The target was nucleoid-associated protein SR3Q1_09725 from an unclassified Quinella, possibly a single domain of it: MAQQGFDLNAIMKQAQMLQRSFEENKARLKQETATAQVGGGMVSATVDGEKVVKEIKIAPELVQDGDVSAIEDLVVSAINAANAEMDKKISANMSAFAGNALGGLGNLGDLGNMNDLIGKFLGGGKA

The starting design was a 64-residue minibinder: PSKEELEKEALKAGLRMAAHRLRAIMEEGKKNEELSEEEKKLFEKQLRIMIKILEEVIEFLDNN

The two are predicted to dock like this:
Amino acid sequence: MAQQGFDLNAIMKQAQMLQRSFEENKARLKQETATAQVGGGMVSATVDGEKVVKEIKIAPELVQDGDVSAIEDLVVSAINAANAEMDKKISANMSAFAGNALGGLGNLGDLGNMNDLIGKFLGGGKA
Amino acid sequence: PSKEELEKEALKAGLRMAAHRLRAIMEEGKKNEELSEEEKKLFEKQLRIMIKILEEVIEFLDNN
Repeated sequence: MAQQGFDLNAIMKQAQMLQRSFEENKARLKQETATAQVGGGMVSATVDGEKVVKEIKIAPELVQDGDVSAIEDLVVSAINAANAEMDKKISANMSAFAGNALGGLGNLGDLGNMNDLIGKFLGGGKA
Repeated sequence: PSKEELEKEALKAGLRMAAHRLRAIMEEGKKNEELSEEEKKLFEKQLRIMIKILEEVIEFLDNN
């Protein structure tokens, strides 16, 4: 039957694809990691997409110096830096997902004008 | 504002427009006399999932 502003089968298919893609993207982000080094590489920290600290490495030379406060400060700095790196990865991923989602939705007949509008918005603000 | 910030604003605007259009499509589906009640419920459910995903991405971009 001729649609009155929508195509049921196309919308259902697009919804399933979007939902699957979003869940896969979120699952991949949760397992993603970011590592940062501080103190000239003497301390590093690795975090995952849920901000769980997975690993801390401390150079033996730093331990031999015996300055516990310096070690503690560098560990805090490494974790904070790793979290900042993870934030950058998550943000870039979500921006890419947003662009892909809008492109996919633009393939739904009545949403065809979305591709034109997206192009106008992004064309004026390209990085 | 930086180019990155302008691009995020453009993406958010596009997502809001898409969500608005999907809500309009959802309301048209509720009035469709050719769909069974089960088909209407499935249609509405799928559109709500799409809208929720778009709104979640918008909220993330607002905060980051």

The site was mostly helical and hydrophobic. The binder's first helix lay against a stretch of the target from Ser91 into the C-terminal region, and also reached Phe6. Its second helix ran along the target's N-terminal segment, from Phe6 to Phe22, and on to Ile90, Met94 and Phe97. All structures and binding effects here were computed, and none was measured. Each variant was built on and compared with the template, meaning the best design up to that point.

With Leu11Ser/Ile53Pro, predicted affinity fell sharply. Leu11 had rested against the target's Ser95, Ala98 and Leu122, and Ile53 against its Leu18, Gln19, Phe22 and Phe97, but the variant could not be placed reliably. Serine gives up hydrophobic surface and proline disrupts a helix, so either could have been responsible. The starting design remained the template.

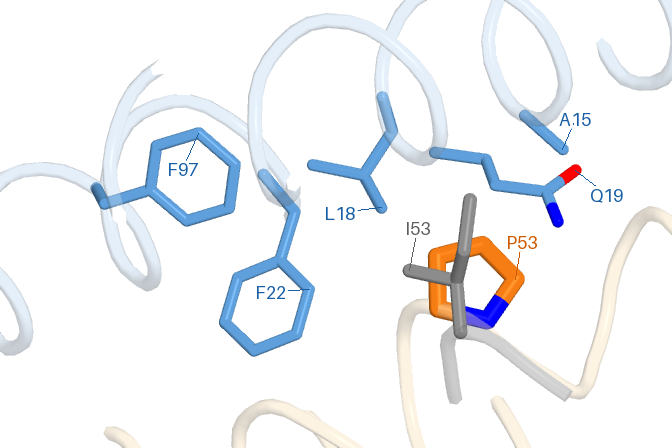
Ile53Pro near the target's Leu18, Gln19, Phe22 and Phe97, with the old side chain gray, the new one orange and target residues blue. Throughout, dashed lines are the polar contacts of just the one model drawn; some don't hold up in repeat predictions, and the text doesn't count them.

For Leu11Met, the prediction was weaker binding. Methionine kept the target's Ala98 and found Gly99, but let go of Ser95 and Leu122. The binder's Met50 gained the target's Leu105, while its Val57 lost Ala98. A flexible, unbranched chain probably filled this spot less snugly than leucine, and it was not kept.

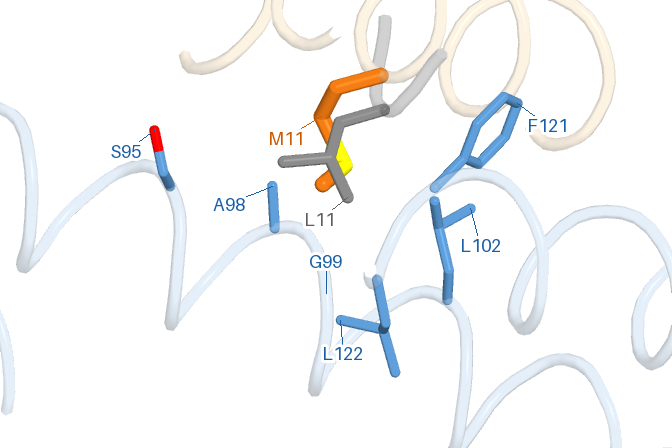
Leu11Met with the target's Ser95, Ala98, Gly99 and Leu122.

Gly29His/Met50Tyr made the binder much worse in the calculation, and was dropped. Gly29, in the first helix, had only grazed the target's Phe6, whereas Met50, in the second, had fitted against its Gln14, Ala15 and Leu18. No dependable binding geometry emerged. Both mutations added a ring, so crowding was plausible, though it could not be assigned to either.

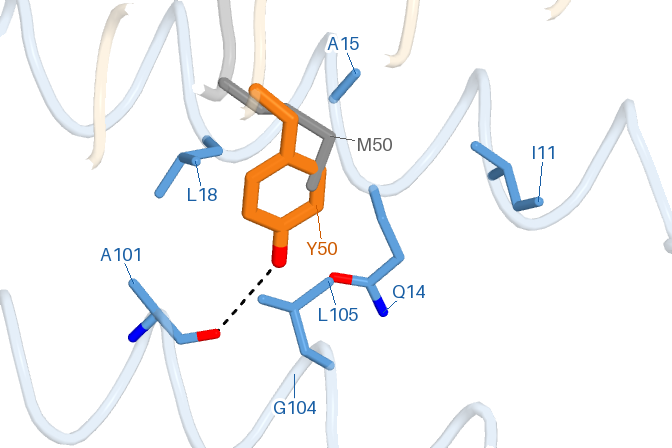
Met50Tyr beside the target's Gln14, Ala15 and Leu18.

With Asn32Ile/Gln46Phe, modelled affinity dropped steeply. Asn32 sat in the binder's loop without lasting target contact, and Gln46 lay against the target's Met12 and Ala15. The variant's position on the target was too uncertain to interpret. Phenylalanine may have been too bulky there, or isoleucine may have upset the loop. Neither was retained.

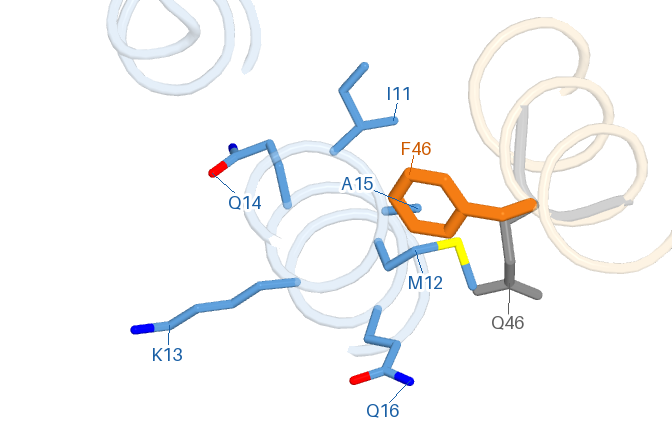
Gln46Phe, laid onto the earlier design's pose, near the target's Met12 and Ala15.

The call for Phe60Leu was stronger predicted binding, and it became the template. Near the end of the second helix, phenylalanine had touched the target's Ile90, Ser91 and Met94; leucine kept only Met94. Next door, the binder's Leu61 gained the target's Ser95, although Val57 lost Ala98. My inference is that a smaller aliphatic group let this end of the helix settle more comfortably.

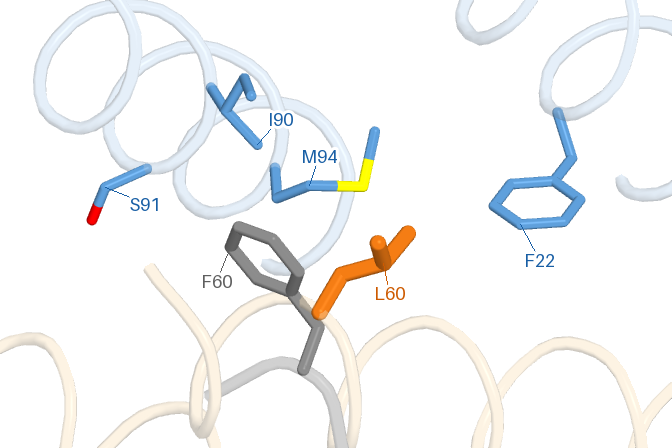
Phe60Leu with the target's Ile90, Ser91 and Met94.

Val57Tyr left the binder far weaker by prediction, so valine stayed. It had been nestled among the target's Phe22, Met94 and Phe97, and with tyrosine no convincing complex formed in the model. A space that suited a small branched side chain probably could not take a large ring with a polar tip.

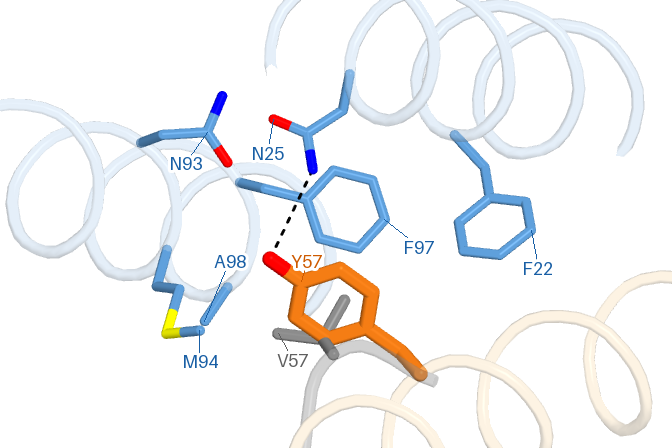
Val57Tyr among the target's Phe22, Met94 and Phe97.

With Leu11Ile, predicted affinity stayed about where it was, and the template kept leucine. Isoleucine held the target's Ser95 but not Ala98, while the binder's Leu61 picked up Ser91. Set beside the methionine result, this suggested that a compact, branched hydrophobe mattered more here than the exact position of the branch.

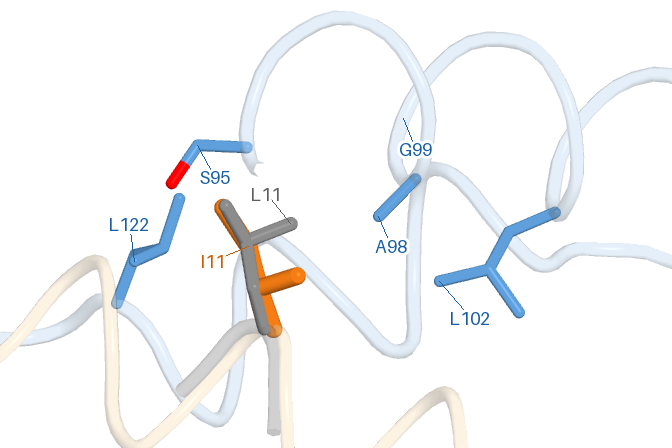
Leu11Ile beside the target's Ser95 and Ala98.

For Ile53Val, computed binding was up, and the mutation went into the template. Valine met the same target residues as isoleucine: Leu18, Gln19, Phe22 and Phe97. The one new feature, the binder's Glu56 approaching the like-charged Glu23 of the target, should if anything have been unfavorable. The contacts did not explain the gain, though losing a methylene may have eased a tight fit.

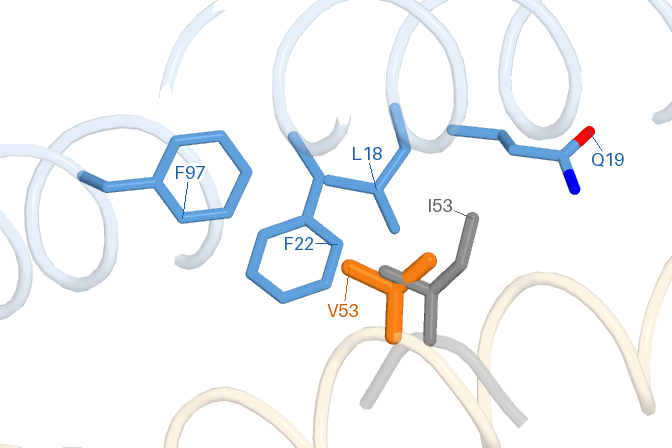
Ile53Val against the target's Leu18, Gln19, Phe22 and Phe97.

Leu61Val made the binder bind much more weakly in the model, and was discarded. Leucine had covered the target's Met94 and Ser95; valine kept Met94 and made a backbone hydrogen bond to Ser91. The binder's Val57 regained Ala98 and Glu56 moved away from the target's Glu23, but Val53 lost Phe97 and Asn64 lost Ile90. The shorter side chain seems to have altered the seating of the helix well beyond its own position.

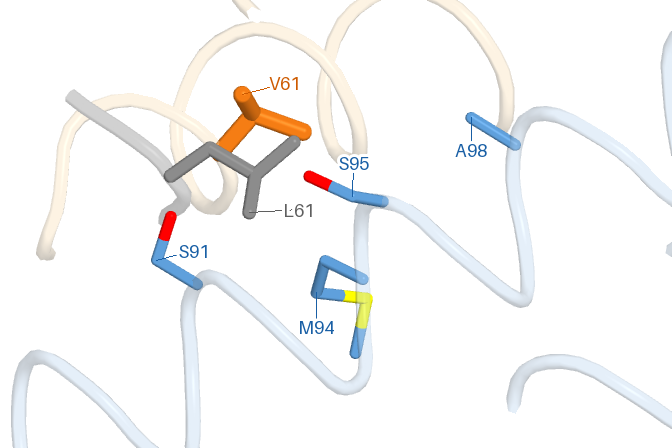
Leu61Val near the target's Ser91, Met94 and Ser95.

With Glu28Gln/Glu34Leu, expected affinity hardly moved. Glu28, in the first helix, had no regular partner, and glutamine only brushed the target's Phe6 and Asp110. Loop position 34 stayed clear either way. The binder's Leu22 and Ile25 gained the target's Leu111 and Phe6, respectively, to no evident benefit. Both glutamates looked peripheral, and the template was unchanged.

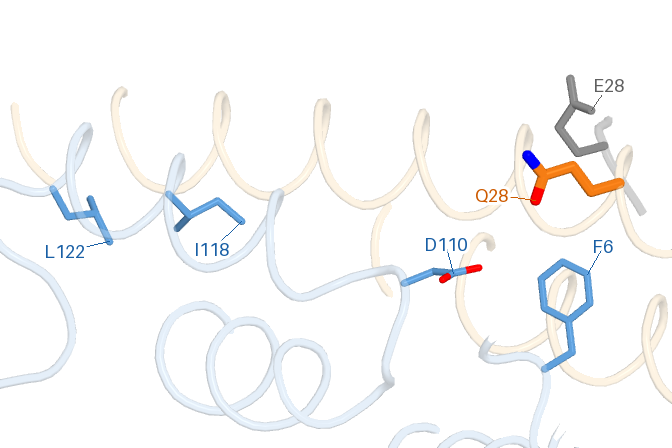
Glu28Gln near the target's Phe6 and Asp110.

The prediction for Glu39Gln was essentially flat, and it was not adopted. Early in the second helix, neither side chain made a persistent contact with the target in this comparison, so the charge probably had little to do with the interface.

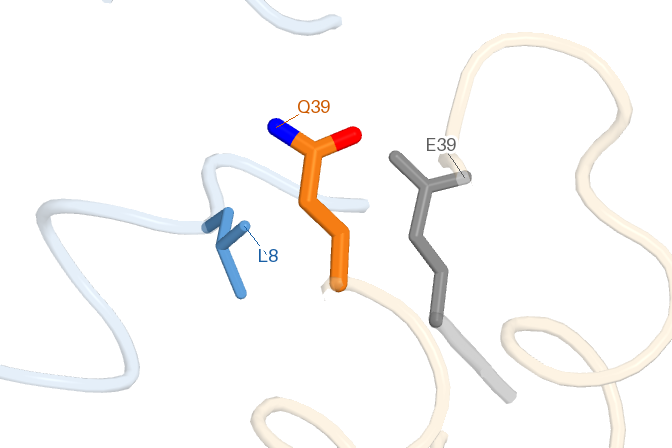
Glu39Gln with the target's Leu8.

Phe43Leu/Leu60Ile improved the binder's predicted grip, and both mutations were carried forward. Phe43 had touched the target's Leu8 and Ile11; leucine kept these and added Phe6, which the binder's Ile25 now reached too. At position 60, isoleucine met the target's Phe22 and Met94, just as leucine had in the template. The visible changes clustered around Phe6, perhaps reflecting a closer fit there, but neither mutation was tested alone, so the credit belongs to the pair.

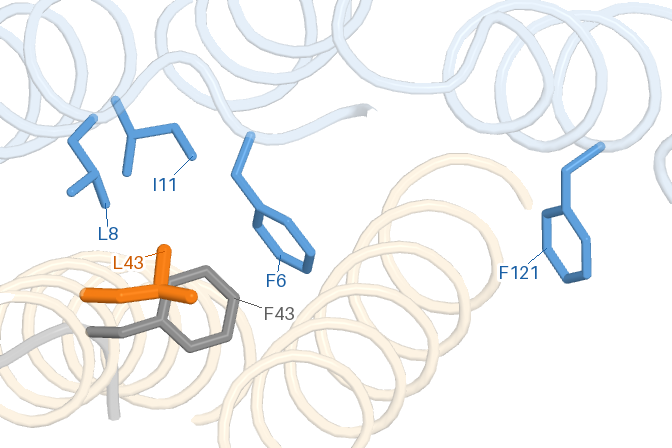
Phe43Leu with the target's Phe6, Leu8 and Ile11.

With Met50Trp, computed affinity fell a long way, and methionine stayed. Tryptophan preserved the contacts with the target's Gln14, Ala15 and Leu18 and extended to Gly104 and Leu105. However, the binder's Leu54 lost Leu105, Val53 lost Gln19 and Ala13 lost Phe121. The rigid ring probably made room for itself at the expense of other contacts, a reading consistent with the earlier variant carrying tyrosine here.

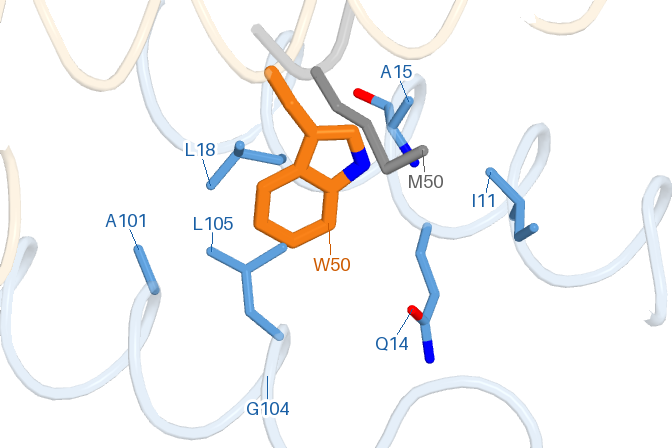
Met50Trp among the target's Gln14, Ala15, Leu18, Gly104 and Leu105.

For Gly14Tyr, modelled binding was about level. Glycine, in the first helix, had scarcely reached the target's Leu102 and Phe121, whereas tyrosine lay against Leu117, Ile118 and Phe121. Meanwhile the binder's Ala13 lost Phe121, Met17 lost Leu117 and Val53 lost Gln19. The ring apparently took over surface its neighbors had already covered, and it was not kept.

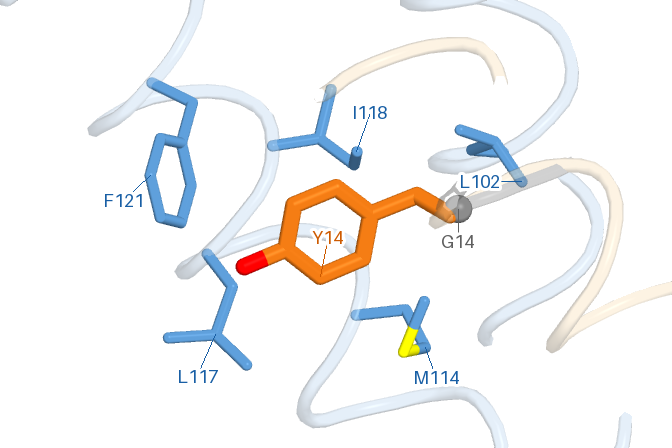
Gly14Tyr, with the old binder laid onto the new pose, near the target's Leu117, Ile118 and Phe121.

Ile49Met made no real difference to predicted binding, so isoleucine remained. Both side chains lay against the target's Ala15 and Gln19, and the only loss was between the binder's Ala13 and the target's Phe121. This second-helix position seemed to accept either hydrophobic shape.

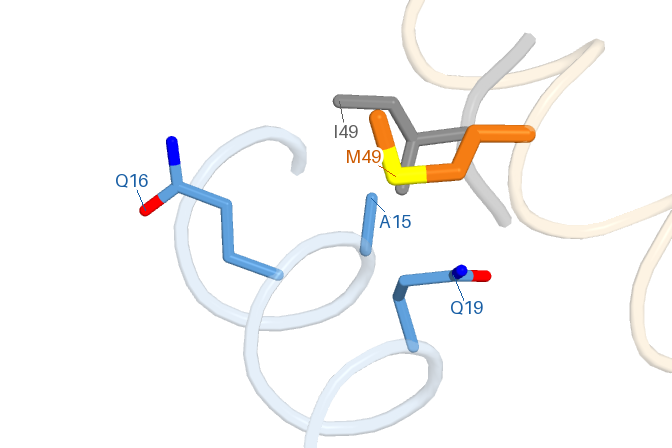
Ile49Met beside the target's Ala15 and Gln19.

With Leu61Tyr, predicted affinity declined. Leucine touched the target's Met94 in this template; tyrosine also reached Ser95 and hydrogen-bonded to its backbone and side chain. The binder's Leu47 gained the target's Ile11, but Lys8 lost its hydrogen bond to Ser91 and Val53 lost Gln19. The new bonds apparently did not repay that disturbance. Leucine stayed, having done better than both a smaller and a larger replacement.

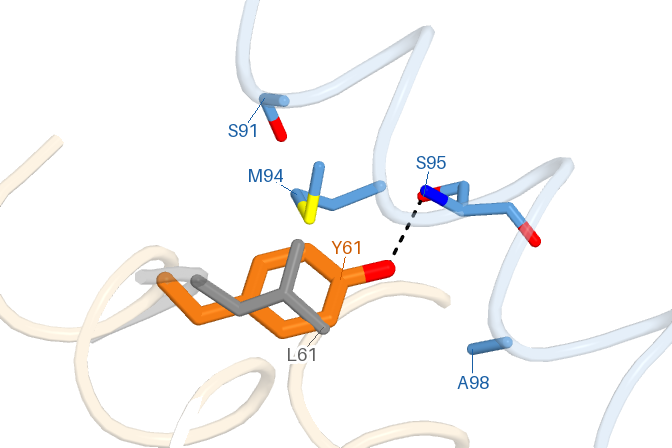
Leu61Tyr with the target's Ser91, Met94 and Ser95.

The call for Glu28Tyr was little change in expected binding. Glutamate had only skimmed the target's Phe6, while tyrosine settled against Phe6, Leu117 and Phe121. Those same residues were lost by the binder's Ile25, Met17 and Ala13, respectively, with Ile25 turning to the target's Met114. As at position 14, this looked like an exchange of contacts, and the template stood.

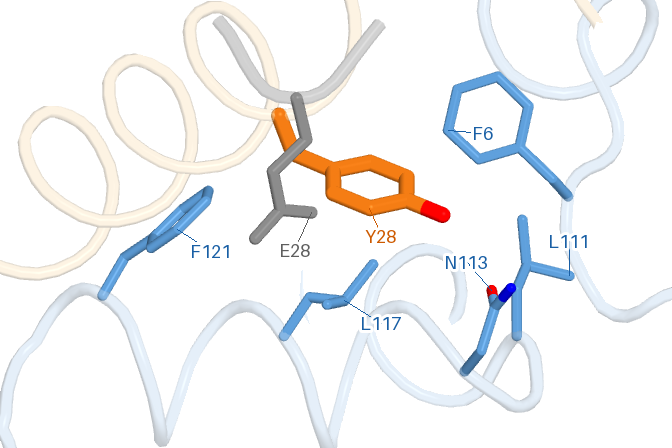
Glu28Tyr with the target's Phe6, Leu117 and Phe121.

Ala18Leu/Leu54Tyr left the binder about as strong as before in the model, and was set aside. The new leucine in the first helix engaged the target's Leu105, which alanine had hardly reached. In the second helix, tyrosine at 54 gave up Leu105 for the target's Leu18. The binder's Met17 lost Leu117 and Met50 lost Gln14. The mutations may have offset each other, but their effects could not be separated.

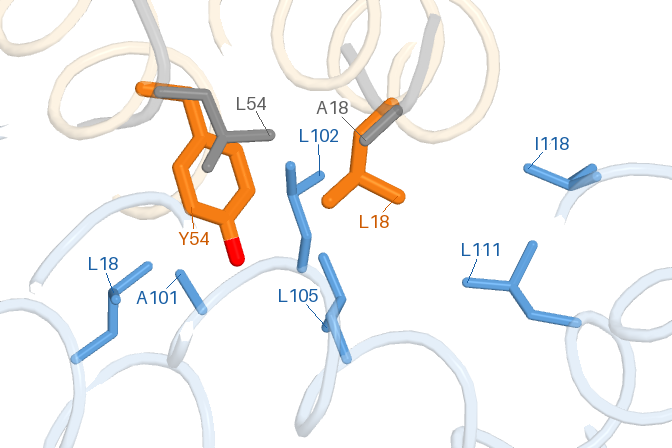
Ala18Leu/Leu54Tyr near the target's Leu18, Leu102 and Leu105.

With Glu34Asp, predicted affinity held steady, and glutamate was retained. Neither acid had a consistent partner on the target. Like the earlier variant with leucine here, this suggested a loop position with little say in binding.

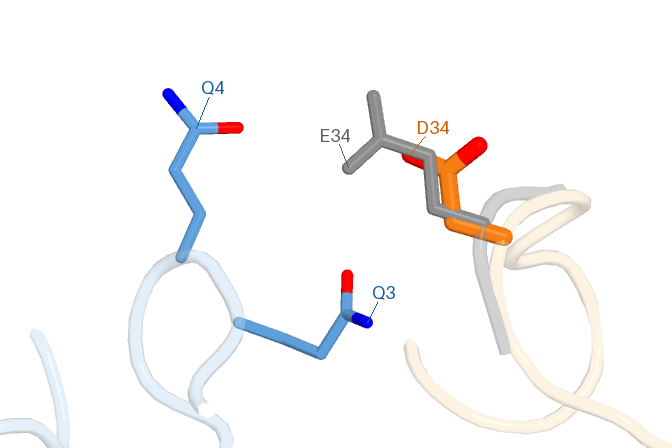
Glu34Asp with the target's Gln3 and Gln4.

The best design overall was therefore the starting sequence with Phe43Leu/Ile53Val/Phe60Ile. It was predicted to bind far better than the start, with a confidently modelled interface.

Its sequence was: PSKEELEKEALKAGLRMAAHRLRAIMEEGKKNEELSEEEKKLLEKQLRIMIKVLEEVIEILDNN

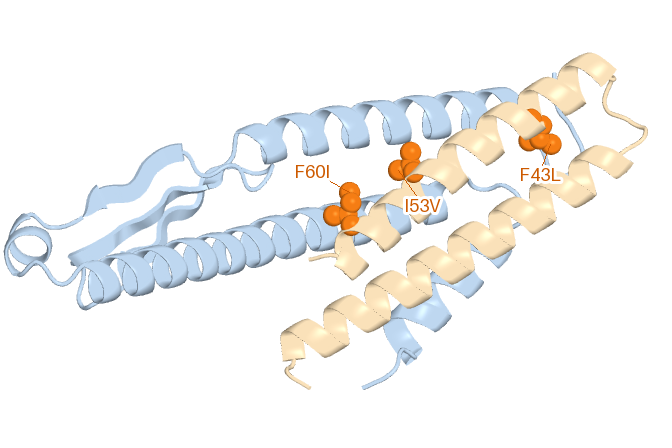
The whole final complex, with the target pale blue, the binder pale orange and the side chains that differ from the start as orange spheres.

For this target, the predictions favored a hydrophobic face of modest-sized side chains, particularly along the second helix. The binder's Leu43 met the target's Phe6, Leu8 and Ile11, and flexible Met50 fitted against Gln14, Ala15 and Leu18. Small, branched Val53 and Val57 shared the target's Phe22 and Phe97. At Met94, the preference was for an aliphatic residue at binder position 60 and leucine at 61. On the first helix, position 11 did best with leucine or isoleucine near the target's Ser95. Polar contacts supplemented this face: a hydrogen bond from the binder's Lys8 to Ser91, and a salt bridge from its Glu56, never itself varied, to Lys26.

The predictions argued against large aromatics at binder positions 50, 57 and 61, phenylalanine at 60, methionine at 11 and shortening Leu61 to valine. Proline at 53 and phenylalanine at 46 remained suspect, though each was seen only alongside another mutation. Tyrosine at 14 or 28 merely redistributed contacts, and the changes at 34, 39 and 49 mattered little. A mutation that added contacts of its own often cost others elsewhere, so the fit of the whole binding face was the better guide.